Student: The target is an HTH HARE-type domain-containing protein from Actinomycetes.

Target sequence: MAERRRPGAVRDSILRAYDAQKKGSELTVAEIRDAVSADLGEDVPSSSVRSYLNINTPDKFIRTARGTYRLVRR

Starting antibody Fv, numbered sequentially along each chain: VH: QVQLVQSGAEVKKPGASVKVSCKGSGYTFTNYTIHWVRQAPGQRLEWIGEILSSWGSTRYNQKFKGRVTLTVDISASTAYMELSSLRSEDTAVYYCARAGFLNPIFDIWGQGTLVTVSS VL: DVVMTQSPLSLPVTPGEPASISCRSSQSVQLSSGFNFLNWYLQKPGQSPQLLIYGASNRFSGVPDRFSGSGSGTDFTLKISRVEAEDVGVYYCMQKLKLPPTFGQGTKVEIK

This is the structural model for those sequences.
């Protein structure tokens, strides 16, 4: 069993990806995955990104197209 | 035009500290990370660390952990690198470079700051 | 740390002739998606590094088409189809997948 990331590392990195964008930006799972992998310095599975996004839709995210999400923020 | 302008050359004694500034202009400073890279004479480029301008979160090359501190002043669009407990092997040109979060390439570099550590 | 190894370290070239630079990483720098976090930089004499190629094969804006990159995983190549005098300098490959990001030793290209 390999413990490599602290809890919430993927979540925090996804939120940083949106924080670095204009308000209302739409990002694909692929774009988020590549950015998060570079941010964390490891190959992050797309399933980890999709899981976080889907669990938090519609509360934190809006799915605007297949595999594309926008952060809900004022 | 997009640019990063660094502070001038410094000469320090072993055991001292140095703080190098990197001022960004011509772009939205908070949309990018600032990375620090050094090059000792005749040596390869060496990554020191990064700071996310909007968040202030940092990551350091473990080689420098405990001696380097990265900070930003968002209102001045300026990043800082402070390296403490200087040794002669810290003599190098220190560069800042920006990277986008989604496209993490170093597309703009500062002009470099020579730091000389001599006893 | 991921070790980046370049070959050759010195490359004297006759103007107008091709040049080829090899970069090998000690670990894969390729995501399972297929993207390679490998970049090429040129440092001209007395200057800061400048980006040439990102993602192993994508030319950065304004880079002449005589520059091309290829490779995947652990083995990468930068080619200059016809070297010009302005191409003199030290070429570095760099990986930015594994922390810390690391650079190769550099390949010094000069006119002979």
């Amino acid at each position: 069993m390999a413990e490599r990331r602290r809890p919430g590392a993927v979540r925090d990195s996804i939120l940083r990806a949106y924080d670095a964008q204009k308000k209302g930006s739409e990002l694909t799972v692929a774009e988020i995955r590549d950015a998060v992998s570079a941010d964390l310095g490891e190959d992050v599975p797309s399933s980890s990104v999709r899981s976080y996004l889907n669990i938090n839709t519609p509360d934190k995210f809006i799915r605007t197209a297949r595999g594309t999400y926008r952060l809900v923020r004022r | 035009q997009v640019q990063l302008v660094q502070s001038g050359a410094e000469v320090k004694k072993p055991g001292a500290s140095v703080k190098v500034s990197c001022k960004g202009s011509g772009y939205t400073f908070t949309n990018y990370t600032i990375h620090w890279v050094r090059q000792a004479p005749g040596q390869r480029l060496e990554w020191i660390g990064e700071i996310l301008s909007s968040w202030g979160s940092t990551r350091y090359n473990q080689k420098f952990k405990g001696r380097v501190t990265l900070t930003v002043d968002i209102s001045a669009s300026t990043a800082y690198m402070e390296l403490s407990s200087l040794r002669s092997e810290d003599t190098a040109v220190y560069y800042c470079a920006r990277a986008g979060f989604l496209n993490p390439i170093f597309d703009i570099w500062g002009q470099g700051t020579l730091v000389t550590v001599s006893s | 740390d991921v070790v980046m190894t370049q070959s050759p370290l010195s490359l004297p070239v006759t103007p107008g002739e091709p040049a080829s630079i090899s970069c090998r990483s000690s670990q894969s720098v390729q995501l399972s998606s297929g993207f390679n976090f490998l970049n090429w930089y040129l440092q001209k004499p007395g200057q800061s590094p400048q980006l040439l190629i990102y993602g192993a094969s994508n030319r950065f804006s304004g880079v002449p088409d005589r520059f091309s990159g290829s490779g995947s995983g652990t083995d990468f190549t930068l080619k200059i189809s016809r070297v010009e005098a302005e191409d003199v300098g030290v070429y570095y490959c760099m990986q930015k997948l594994k922390l810390p990001p690391t650079f190769g030793q550099g390949t010094k290209v000069e006119i002979k």

The structures and binding effects here are computed estimates, not measurements. Does VL F35K hurt or help binding to the target?

Tutor: It is predicted to help, and becomes the current lead. The phenylalanine in CDR-L1 only grazes target D34, whereas lysine rests against it. A positive side chain probably suits this acidic helix residue better than an aromatic ring.

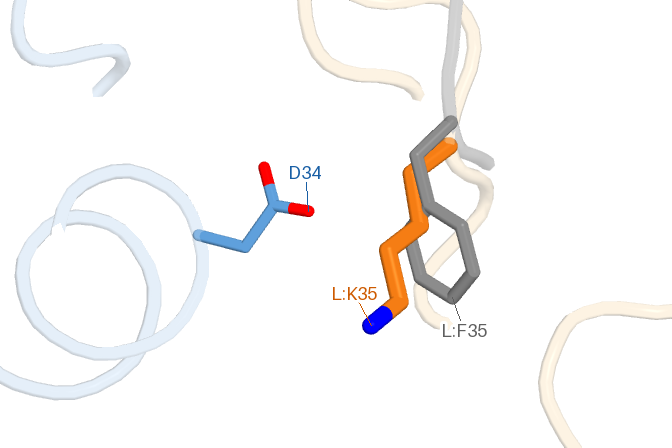
VL F35K beside target D34, with the old side chain gray, the new one orange and target residues blue. The close-ups each come from a single predicted structure, whose polar contacts are dashed; only those that persist from model to model count as bonds in the text.

Student: Does VL F37Y help or hurt?

Tutor: It helps in the model and is carried forward. This CDR-L1 ring keeps its contact with target A38 but leaves D34. Elsewhere, VL L97 and VL K98 engage target G41, while VH W55 loses target L15 and R16. The benefit may come from that shifted fit rather than from the added hydroxyl directly.

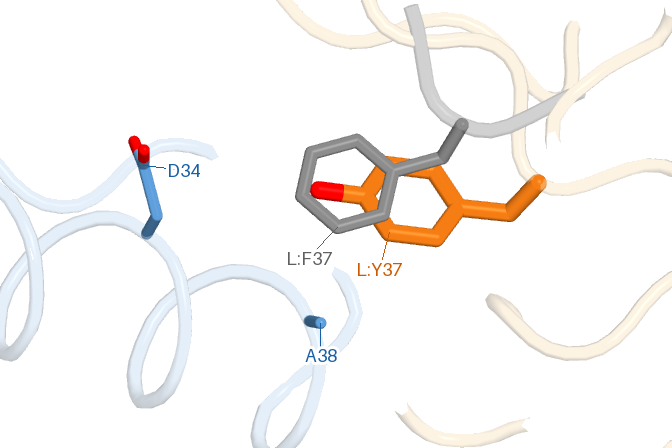
VL F37Y with target D34 and A38.

Student: Is VH N31S with VL S32K/L97Y better, worse or a tie?

Tutor: Worse, by prediction, so the current lead stays. The CDR-L3 tyrosine reaches beyond target G41 to A38 and E42, and hydrogen-bonds to D43. However, VL K32 loses the serine's side-chain hydrogen bonds to target R33 and D43, and VH S31 remains marginal. The tyrosine's extra contacts do not deliver a gain, though no single change can be blamed.

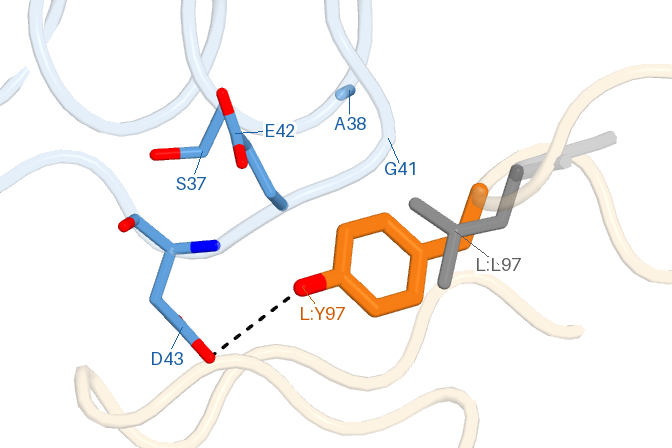
VL L97Y with target S37, A38, G41, E42 and D43.

Student: Does the VH T33F variant bind more tightly than the current lead?

Tutor: Yes, it is predicted to bind more tightly, and it takes over. The CDR-H1 threonine has no stable contact, while phenylalanine lies against target R16 and VH L52 moves from there to target A20. The larger ring plausibly fills space beside this helix.

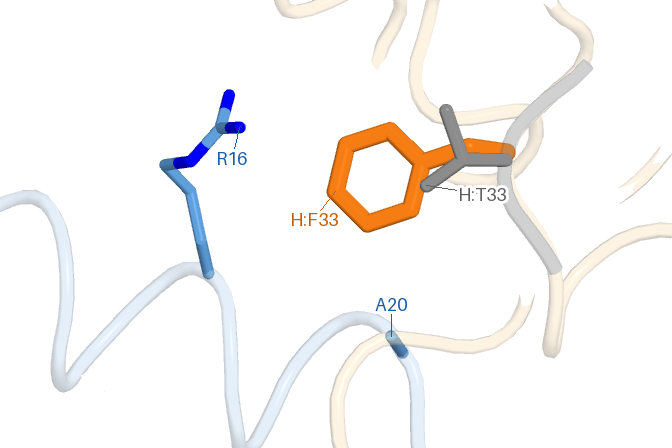
VH T33F with target R16 and A20.

Student: Tell me whether VH N31S with VL V29L/L31R hurts or helps.

Tutor: It hurts predicted binding badly and is dropped. VL L31 in CDR-L1 sits against target S37, E42 and D43. Arginine hydrogen-bonds to the backbone of the first two but gives up packing on the loop residues. VH S31 hardly reaches the target and VL L29 makes no steady contact, so the arginine is the likeliest cause, although it is not isolated.

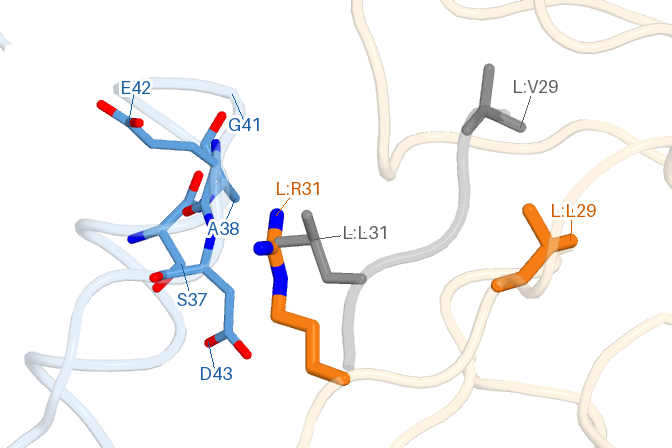
VL V29L/L31R with target S37, A38, G41, E42 and D43.

Student: Does VH W55R/R59W with VL K35E help or hurt?

Tutor: It is expected to hurt and is set aside. In CDR-H2, VH R55 gains a salt bridge to target D19, while VH W59 trades the arginine's bonds to target D39 for packing against R4 and R16. VL E35 loses the salt bridge that lysine makes to target D34 in the current lead. Placing acid near acid may contribute.

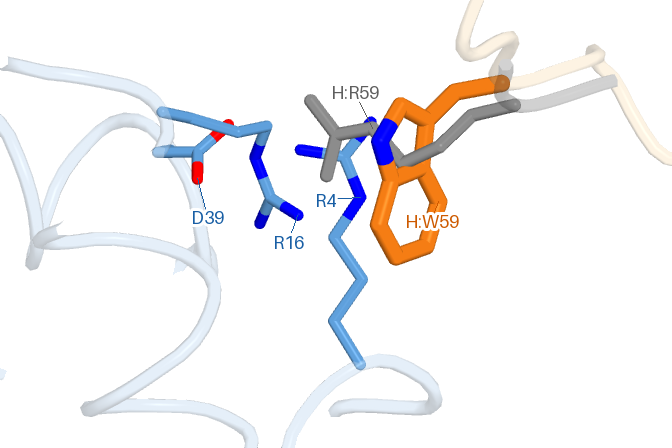
VH R59W with target R4, R16 and D39.

Student: How would you tag VH E50Q with VL S32Y/L97N: better, worse or tie?

Tutor: Far worse in the prediction, so it is not kept. In the current lead, VH E50 pairs with target R16, VL S32 hydrogen-bonds to target D43, and VL L97 touches target G41. The variant cannot be placed reliably on the target, so its contacts cannot explain the drop.

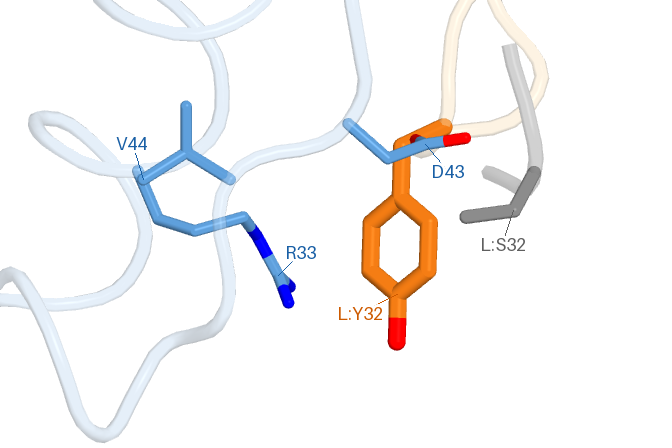
VL S32Y, with the variant laid onto the earlier design's pose, near target R33, D43 and V44.

Student: Does the VH N31D variant bind more tightly?

Tutor: No, about as tightly in the model, and the current lead stands. Either CDR-H1 side chain only brushes target A20, Q21 and K22. The new acid forms no salt bridge with that lysine.

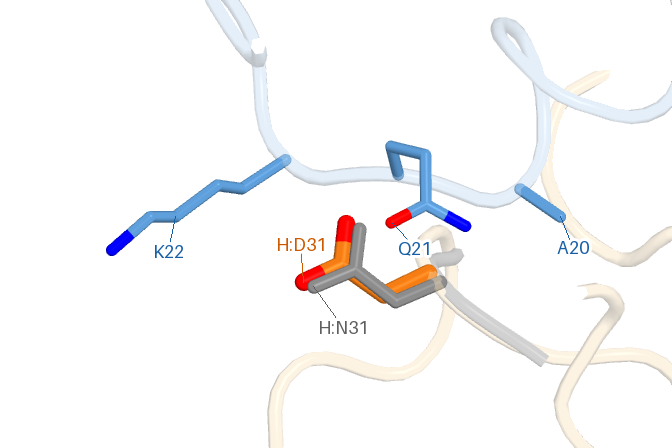
VH N31D with target A20, Q21 and K22.

Student: Does VH F101K hurt or help binding?

Tutor: It is predicted to hurt greatly and is discarded. The CDR-H3 phenylalanine nestles among target helix residues R16, A17, A35, V36 and D39. Lysine abandons these and merely skims target A20 and Q21. This largely nonpolar patch, bordered by an arginine, seems a poor home for a positive charge.

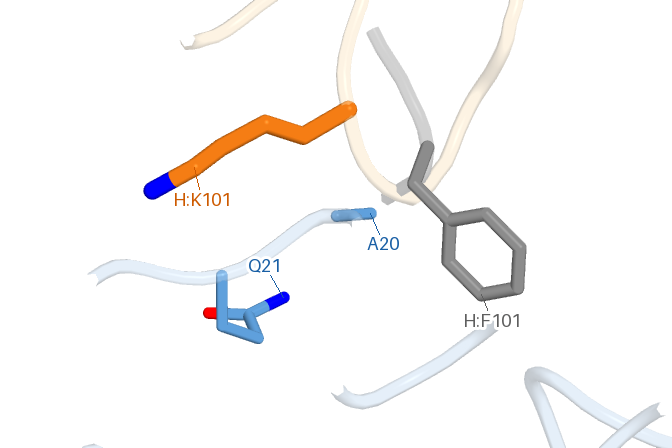
VH F101K, with the old binder laid onto the new pose, near target A20 and Q21.

Student: And VH L102Y, does it help or hurt?

Tutor: It hurts computed binding, so leucine stays. That CDR-H3 leucine contacts target Q21. Tyrosine adds target A17 and A35, including a hydrogen bond to the A17 backbone, but the salt bridge between VL K35 and target D34 disappears. The extra bulk may disturb the neighbouring fit.

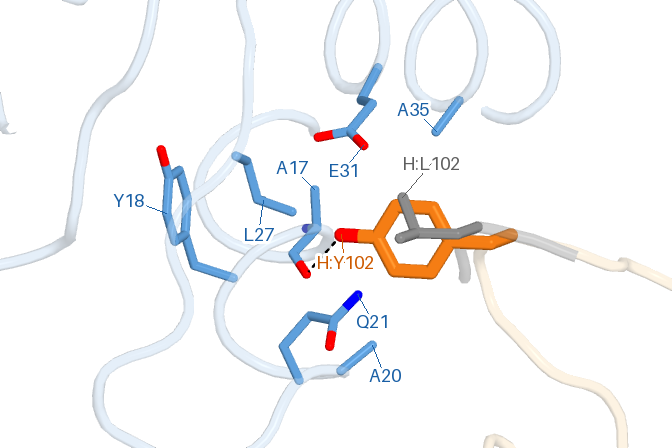
VH L102Y among target residues including A17, Q21, L27 and A35.

Student: Better, worse or tie for VH L52R?

Tutor: Worse, as modelled, and it is left out. The CDR-H2 leucine covers target D19 and A20. Arginine forms a salt bridge with target D19 but comes close to the positive R16, and VH S54 and VH S57 lose their hydrogen bonds to the target. Repulsion and lost bonds probably outweigh the new pairing.

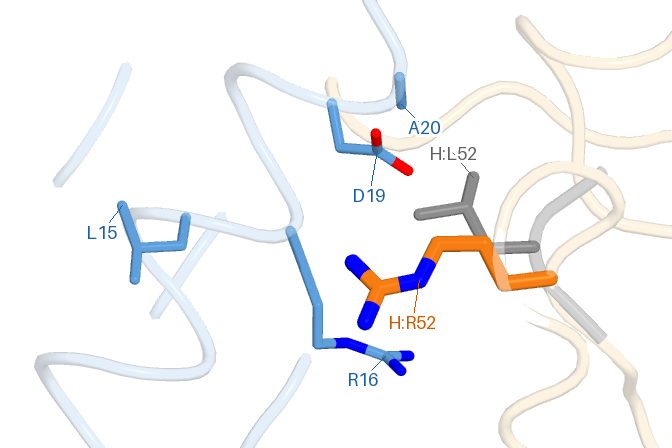
VH L52R with target L15, R16, D19 and A20.

Student: Does the VH R59G variant bind more tightly than the current lead?

Tutor: No, predicted binding is about equal, so arginine remains. Glycine removes a salt bridge and a hydrogen bond to target D39, but also removes a positive charge near target R16. Those effects may cancel, helped by new packing such as VH W55 against target D12.

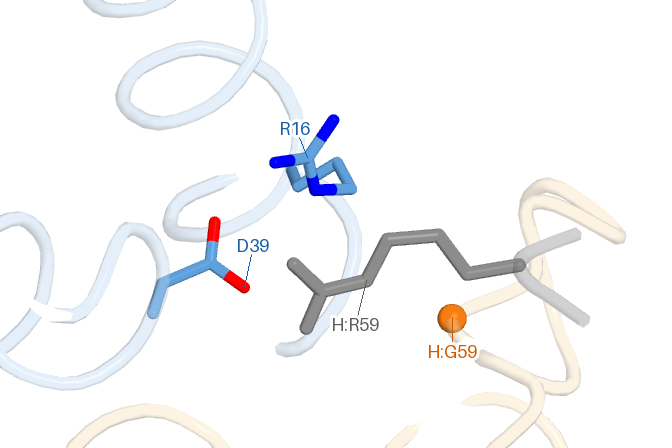
VH R59G with target R16 and D39.

Student: Tell me whether VL K98H hurts or helps.

Tutor: Neither, by prediction, and it is not adopted. The CDR-L3 lysine hydrogen-bonds to the backbone of target G41, which histidine scarcely reaches. That bond appears to be worth little.

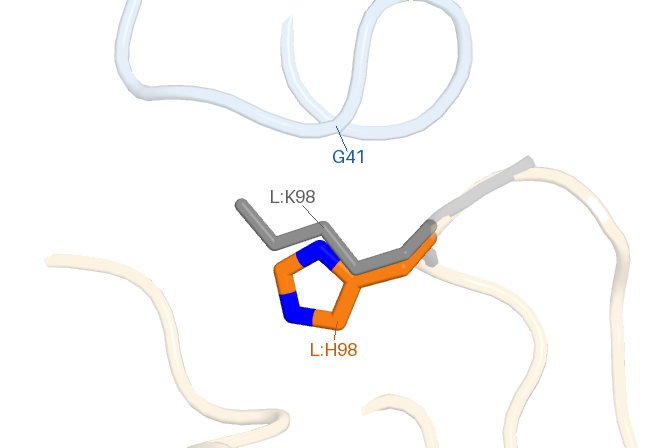
VL K98H beside target G41.

Student: Does VL S32K alone help or hurt?

Tutor: Neither in the model, so the current lead holds. Lysine replaces the serine's side-chain hydrogen bond to target D43 with packing, while the backbone hydrogen bond survives. This suggests the earlier loss involving VL S32K owes more to its companions, though the lead differs between the two comparisons.

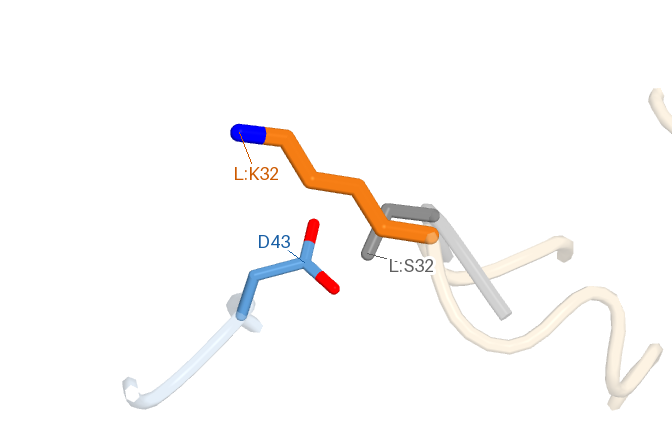
VL S32K beside target D43.

Student: Which tag fits VH W55S/F101L with VL S32K: better, worse or tie?

Tutor: Better, by prediction, and it becomes the current lead. VH S55 gives up only a glancing contact with target D19. VH L101 loses target V36 but keeps R16, A17, A35 and D39, and VL K32 retains the backbone bond to target D43. Nearby, VH F33 shifts from target R16 to A20, and VH L102 gains target A17. Smaller VH side chains may let the loops settle closer, but the credit belongs to the combination.

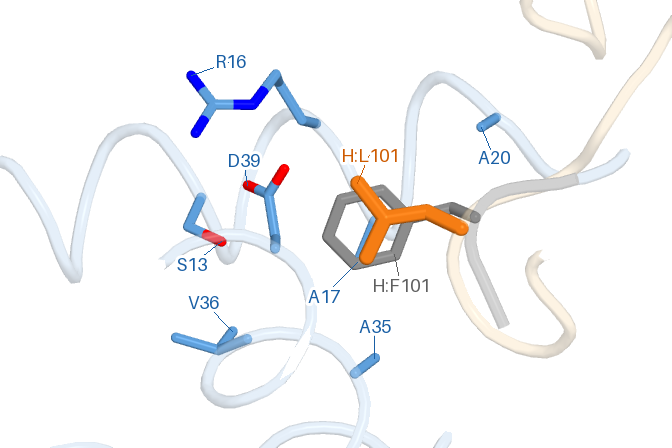
VH F101L among target residues including R16, A17, A35, V36 and D39.

Student: Which design ranks highest overall?

Tutor: That one, carrying VH T33F/W55S/F101L and VL S32K/F35K/F37Y. It is predicted to bind far better than the start, with a confidently modelled interface.

Its sequence: VH: QVQLVQSGAEVKKPGASVKVSCKGSGYTFTNYFIHWVRQAPGQRLEWIGEILSSSGSTRYNQKFKGRVTLTVDISASTAYMELSSLRSEDTAVYYCARAGLLNPIFDIWGQGTLVTVSS VL: DVVMTQSPLSLPVTPGEPASISCRSSQSVQLKSGKNYLNWYLQKPGQSPQLLIYGASNRFSGVPDRFSGSGSGTDFTLKISRVEAEDVGVYYCMQKLKLPPTFGQGTKVEIK

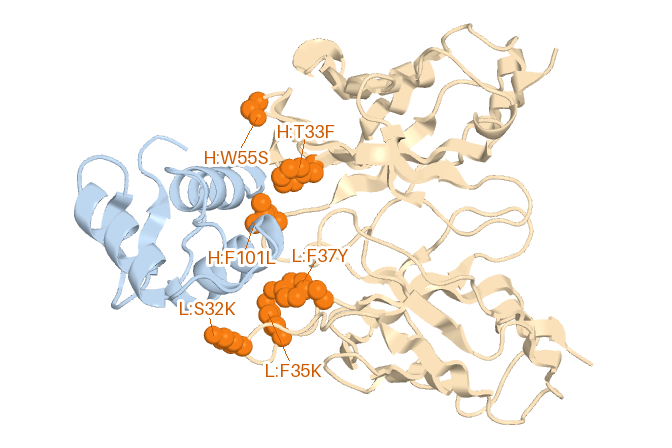
The whole final complex, with the target pale blue, the binder pale orange and side chains that differ from the start as orange spheres.

Student: So what does this target want from a binder?

Tutor: The predictions favor nonpolar side chains over target A17, A20 and A35: leucine or phenylalanine at VH 101, phenylalanine at VH 33, and leucines at VH 52 and VH 102. Along target D34, S37 and A38, they favor lysine at VL 35, tyrosine at VL 37 and probably leucine at VL 31. VL 32 holds target D43 through its backbone and accepts serine or lysine. VH 31, VH 59 and VL 98 each tolerate the single change tried.

They argue against lysine at VH 101, arginine at VH 52 near target R16, and a bulky tyrosine at VH 102. Arginine at VL 31, an acid at VL 35 and replacements for VL L97 are also suspect, though only from combined changes. Overall, the predictions reward a side chain that fits without disturbing its neighbours more reliably than one that adds a hydrogen bond or salt bridge.